# Editing a helical minibinder against a Pseudomonadota protein

A mostly helical protein surface poses a problem of fit: a binder must cover exposed hydrophobic side chains and reach the shallow floor left by alanine and glycine, while finding partners for the charges around the edge. The target here, a Pseudomonadota protein listed as NODE_11 from a whole genome shotgun sequence, offered such a surface. The sequence used may be a single domain of it.

Target: MKTTVVGLITPHFLRVIDLASQAEKGVQVDWHLRNEVAATVSSLAEQYNARELLTAYVHGLQAAAKDAGTHRKRYADMLGTAASLAAQEIERLD

Starting binder, 84 residues: HLSASALLLYRFFHRFLSVVGEQWSEKLDEAGEEIERRGLSPEEGERLYRRVRRAFYERAQRIAEELMRELEEEMREEEEEEAA

Structure prediction before any mutation:
Amino acid sequence: MKTTVVGLITPHFLRVIDLASQAEKGVQVDWHLRNEVAATVSSLAEQYNARELLTAYVHGLQAAAKDAGTHRKRYADMLGTAASLAAQEIERLD
Amino acid sequence: HLSASALLLYRFFHRFLSVVGEQWSEKLDEAGEEIERRGLSPEEGERLYRRVRRAFYERAQRIAEELMRELEEEMREEEEEEAA
Repeated sequence: MKTTVVGLITPHFLRVIDLASQAEKGVQVDWHLRNEVAATVSSLAEQYNARELLTAYVHGLQAAAKDAGTHRKRYADMLGTAASLAAQEIERLD
Repeated sequence: HLSASALLLYRFFHRFLSVVGEQWSEKLDEAGEEIERRGLSPEEGERLYRRVRRAFYERAQRIAEELMRELEEEMREEEEEEAA
């Protein structure tokens, strides 16, 4: 589980982080963020423990946004947006 | 209430995003400063960003593996303390 999860999520999480960082610098990333979150949700949904992974993804994004807080306001907003998009994508899979 | 596996995944995702997020931003800022200092063309800057991203992907993998190992140990210790 642990080694597979690391390899699975690393490229996806780096792309989300990169997009949020670009948004801090004024780059328009809305469409790219939506596509990346959808791709991540789709990848996690394919796993046998999808429910746990998807829940962790949404809550992990929310928690990381809180950590970024006021010192990286726009970055935090983008991670919160990613969490909301992820929740919407998860509902679509139902 | 979360199962032990669900809690591990949540803590791992949270720490990955927070720790790697800060380090990634530092690397992007460093690359941007180098572009300005050296007066790199847009094409040269794009190549530098690609190189920085590639190098960081391997580092991020190692950081993630270390974070997972550390979390597993922390949770094992927590279980022992709760049983005491």

All structures and outcomes below were predicted by computation, and none was checked by experiment.

The binder's first helix laid L9, F12, F13, F16 and L17 along a nonpolar strip that included target V5, V6, I9, F13 and I17. Its second helix covered target L14 and reached K2. Each design was made from, and compared with, the template, meaning the best binder so far. Edits always refer to binder residues.

## V20I+M68Y

V20I+M68Y was predicted to bind about as well as the template and was not kept. In the first helix, V20 had rested against target I17, whereas isoleucine only grazed L14 and I17. In the second, tyrosine preserved methionine's contact with target V6 and exchanged K2 for V5. Both positions stayed largely hydrophobic, which may explain the tolerance, although opposing effects could have cancelled.

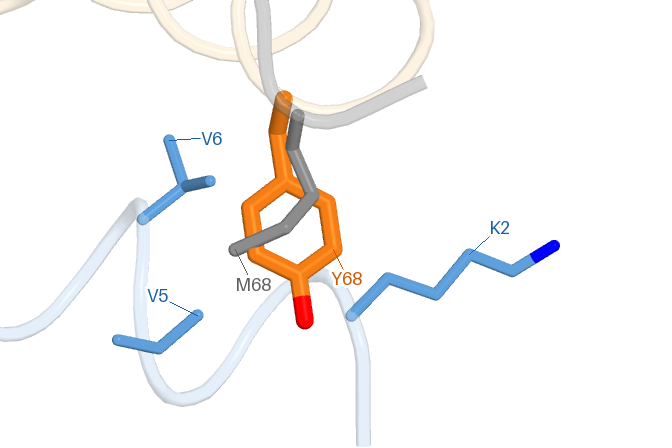
Binder M68Y beside target K2, V5 and V6, with the old side chain gray, the new one orange and target residues blue. Only one of the repeated predictions is pictured each time, with dashes for its possible hydrogen bonds; the text counts only contacts that most of the models share.

## R53Q+A60Q

With R53Q+A60Q, the modelled interaction became much weaker. Both edits lay in the second helix. The salt bridge from R53 to target D18 was reduced to a neutral hydrogen bond, and Q60 put a polar amide against target L14, where alanine had packed. Either the lost charge pairing or the awkward polarity could have been responsible, and neither edit was retained.

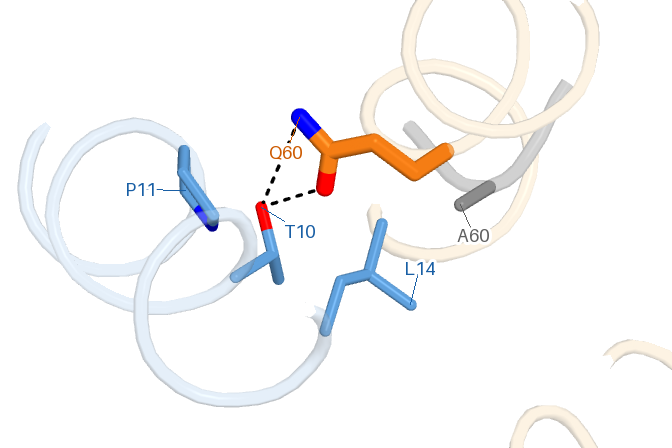
Binder A60Q with target T10, P11 and L14.

## L17I+A60F

L17I+A60F was a far poorer predicted binder, so the template stood. L17 had spanned target F13, I17, L61 and A64, but isoleucine reached only F13 and A64. Phenylalanine at 60 still met target L14, while binder F12 lost target I9. A large ring in place of a methyl group may have disturbed the fit, but its effect could not be separated from that of L17I.

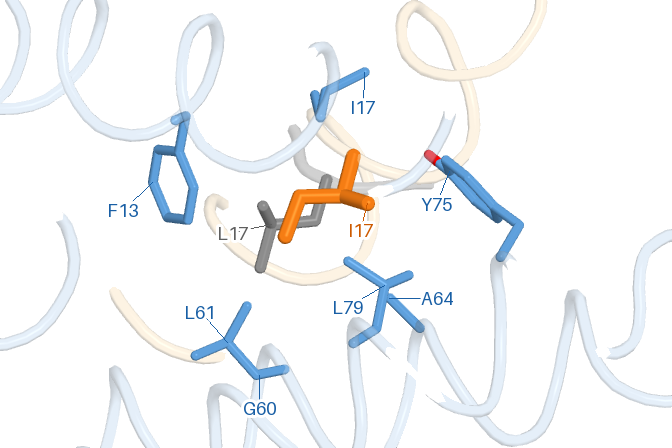
Binder L17I with target F13, I17, G60, L61, A64, Y75 and L79.

## E22M

E22M left predicted binding essentially unchanged and was set aside. The first-helix glutamate had formed a hydrogen bond to target H71 and a salt bridge to loop residue R72, while methionine merely brushed R72. Those polar contacts apparently added little, perhaps because water competes well for charged groups at the edge of an interface.

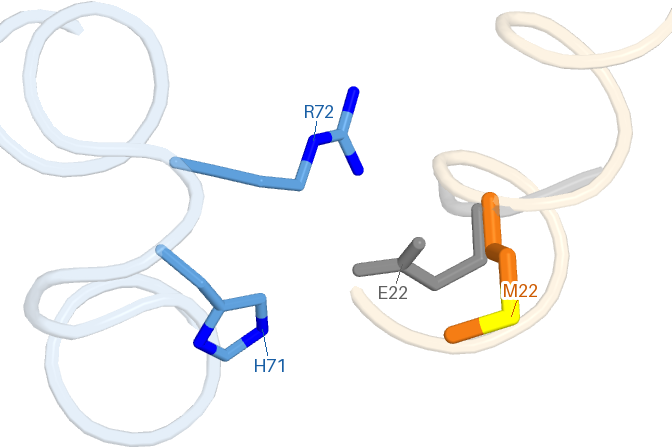
Binder E22M near target H71 and R72.

## F13Y+M68F

The F13Y+M68F design was predicted to bind worse and was dropped. Binder F13 had sat among target V5, I9, F13, L53, A56 and Y57, and tyrosine gave up V5 and L53. Phenylalanine at 68 kept methionine's partners, target K2 and V6. Burying a hydroxyl in a greasy pocket is a plausible cost, though the pair did not isolate it.

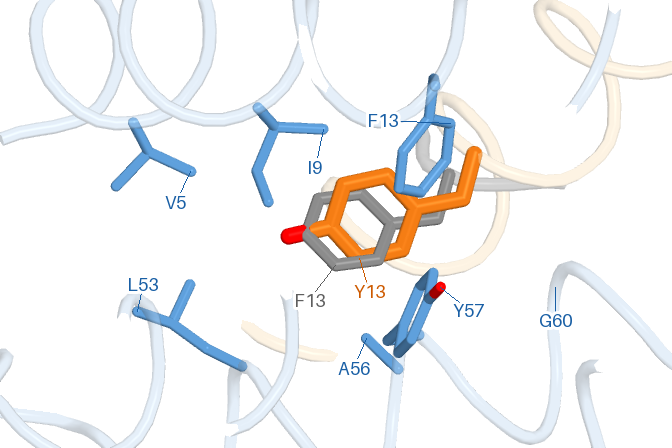
Binder F13Y among target V5, I9, F13, L53, A56, Y57 and G60.

## F13V

For F13V, the modelled interaction was about as strong as before, and the template stayed. Valine touched target F13, Y57 and G60, surrendering the ring's contacts with V5, I9, L53 and A56. Nearby binder L9 picked up target M1 and A56, possibly compensating. A long list of contacts did not make the ring indispensable: nonpolar character may have mattered more than size.

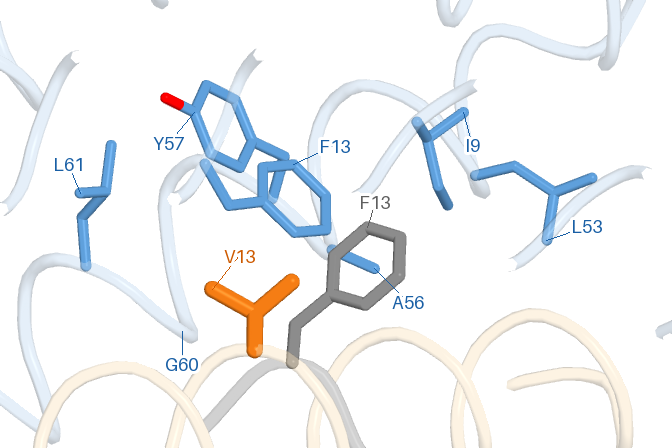
Binder F13V with target I9, F13, L53, A56, Y57, G60 and L61.

## M68E

M68E alone made a much poorer predicted binder and was discarded. Methionine had lain against target K2 and V6. Glutamate still touched V6 and added packing and a hydrogen bond with T4, but formed no salt bridge with K2. The price of stripping water from a carboxylate beside valine probably outweighed the new bond, consistent with the milder outcomes of the designs carrying aromatic residues here.

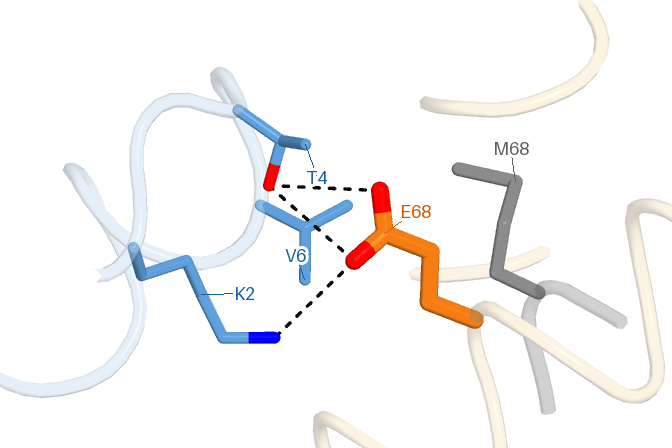
Binder M68E with target K2, T4 and V6.

## Y10W+G21L

Y10W+G21L was predicted to bind far worse and went no further. In the first helix, Y10 had covered target H59, G60 and A63, and the backbone of G21 had hydrogen-bonded to target R72. The edited binder could not be placed reliably, so its contacts were unknown. Both edits added bulk, making crowding a possible but unconfirmed cause.

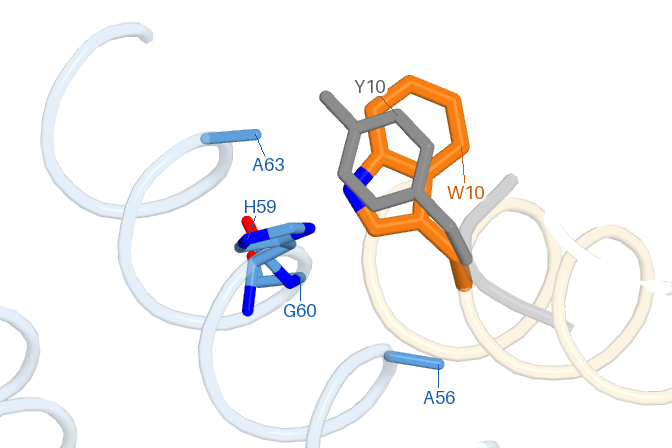
Binder Y10W with target A56, H59, G60 and A63.

## H14N

H14N greatly weakened the modelled interaction and was rejected. Histidine, in the first helix, had packed against target A63 and D67 and hydrogen-bonded to D67. Asparagine kept only A63, and contacts with target E52 and I9 slipped elsewhere. Although an amide can also donate hydrogen bonds, this shorter side chain seemed to lack the reach or geometry to engage the aspartate.

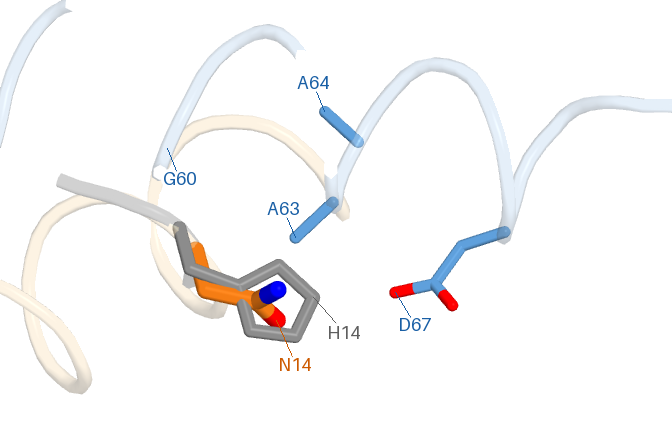
Binder H14N with target G60, A63, A64 and D67.

## S5R+E72R

S5R+E72R was neither a better nor a poorer predicted binder to any clear degree, and it was not adopted. Early in the first helix, arginine replaced serine's hydrogen bond to target E52 with a salt bridge. In the second helix, reversing the charge at 72 removed the salt bridge to target K2 and left no stable contact. Gain and loss may have balanced, or both may have been small.

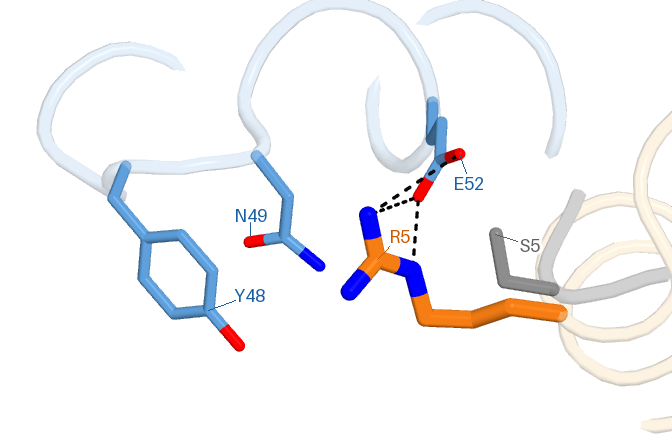
Binder S5R with target Y48, N49 and E52.

## L17I+E65L

Combining L17I+E65L made the modelled interaction much weaker, leaving the template in place. This time isoleucine retained all of leucine's partners, and L65 in the second helix packed against target V6, which glutamate had only skimmed. These local contacts did not explain the result. Contacts with target E52 and I9 were lost elsewhere, hinting that the first helix sat differently.

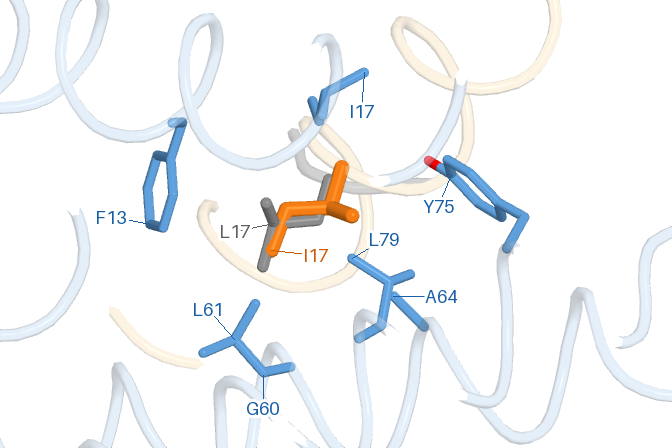
Binder L17I among target F13, I17, G60, L61, A64, Y75 and L79.

## L28F

L28F was a better predicted binder and became the template. Leucine, further along the first helix, had scarcely reached target D18 and S21, whereas phenylalanine packed against S21, Q22 and K25. Polar residues have carbon-rich stretches, and the ring probably gained by lying across them. Binder W24 also acquired a hydrogen bond to target S21, while binder S3 and S5 lost theirs to E52.

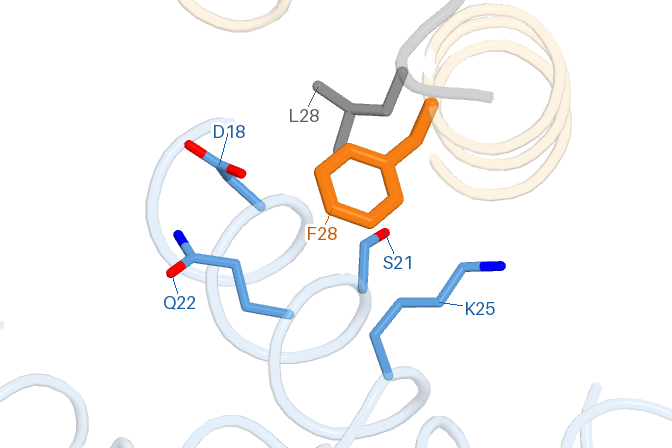
Binder L28F with target D18, S21, Q22 and K25.

## F16V+L17Q

On the L28F template, F16V+L17Q was predicted to bind much worse and was abandoned. F16 had covered target I9, T10, F13 and I17, but valine reached only F13. Glutamine left leucine's position against target F13, I17, G60 and L61 for A64, A68 and Y75, hydrogen-bonding to the tyrosine. The whole binder shifted, suggesting that together the edits removed too much hydrophobic support from the middle of the interface.

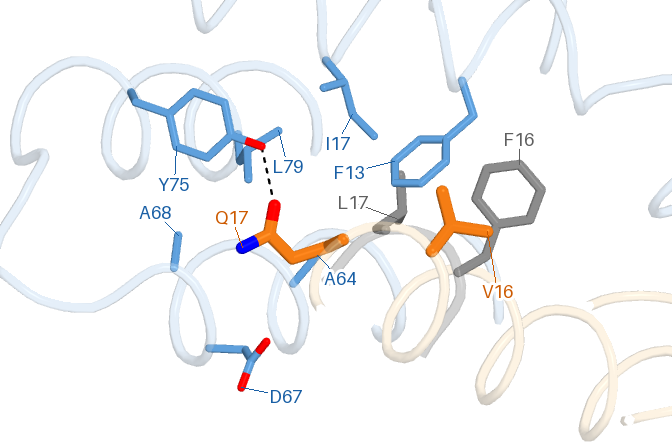
Binder L17Q and F16V with target F13, I17, A64, D67, A68, Y75 and L79.

## E22R

E22R weakened the modelled interaction and was not carried forward. In this template, glutamate hydrogen-bonded to target H71; arginine lost that bond and made only glancing contact with target R72. Because neutral methionine had been tolerated in the starting binder, repulsion between positive charges seemed a likelier explanation than the missing bond.

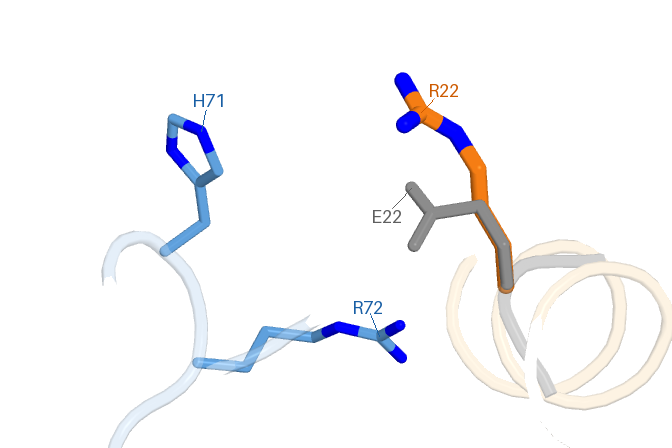
Binder E22R near target H71 and R72.

## L9F+F13Y

L9F+F13Y gave a far poorer predicted binder, and the template was retained. L9 had packed against target E52 and L53, while phenylalanine met V5 and L53. Tyrosine at 13 again lost target V5 and L53, and binder F12 and F16 both came off target I9. Enlarging side chains a helical turn apart may have crowded the pocket, on top of any cost from the hydroxyl.

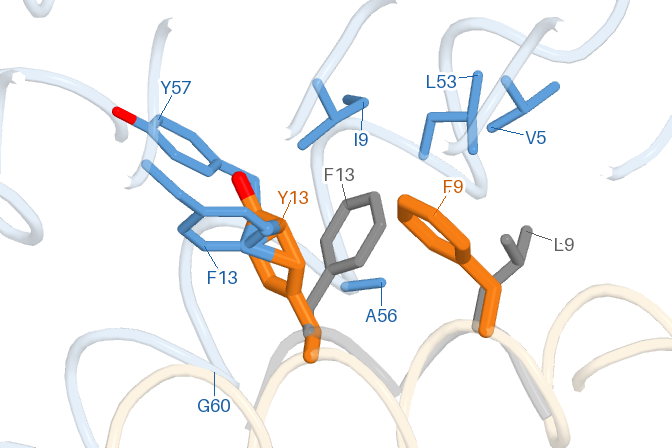
Binder F13Y and L9F with target V5, I9, F13, L53, A56, Y57 and G60.

## Y10L+Y57D

Y10L+Y57D was predicted to bind better, and both edits entered the template. Leucine kept tyrosine's contacts with target A56 and H59 and added T55. In the second helix, D57 still touched target L14 but lost tyrosine's hydrogen bond to its backbone. Binder W24 switched its hydrogen bond from target S21 to D18. Leucine may have suited the shallow helical surface, although neither edit was tried alone.

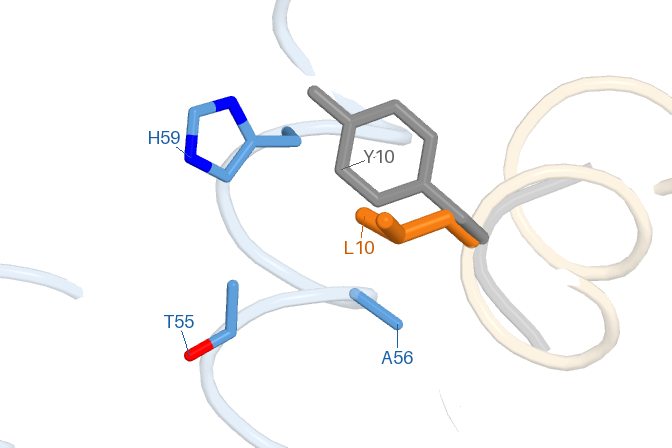
Binder Y10L with target T55, A56 and H59.

## The final design

The best design overall carried Y10L+L28F+Y57D. It was a better predicted binder than the starting sequence, and its interface was modelled with confidence.

Final binder: HLSASALLLLRFFHRFLSVVGEQWSEKFDEAGEEIERRGLSPEEGERLYRRVRRAFDERAQRIAEELMRELEEEMREEEEEEAA

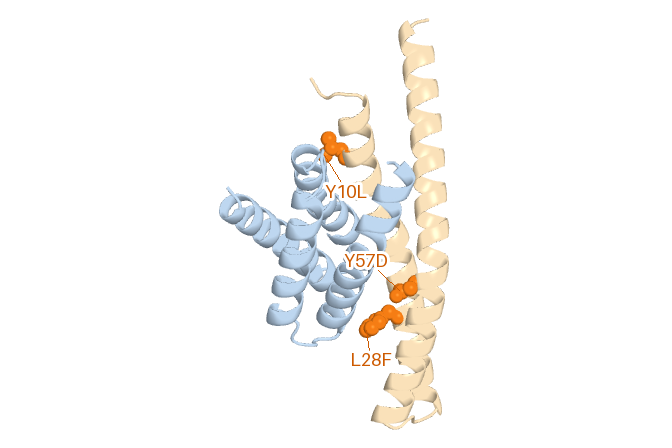
The final complex, with the target pale blue, the binder pale orange and side chains that differ from the start as orange spheres.

## What this target wants from a binder

The predictions favored a hydrophobic first-helix face, with binder L9, F12, F13, F16 and L17 covering the target strip from V5 to I17 and the neighboring helix around L53 and L61. Position 13 accepted phenylalanine or valine, but both designs with tyrosine were predicted to bind worse. So was every design altering L17 or A60, although these always carried a second edit. Leucine and a small side chain, respectively, remained the safer choices.

Around this core, the models favored phenylalanine at 28 against target S21, Q22 and K25, and leucine at 10 together with aspartate at 57. The clearest polar preference was histidine at 14, paired with target D67. The salt bridge from binder R53 to target D18 also looked worth preserving, though it was never isolated.

The predictions argued against a negative charge at 68, where methionine covered target V6, against a positive charge at 22 near target R72, and against enlarging positions 10 and 21 together.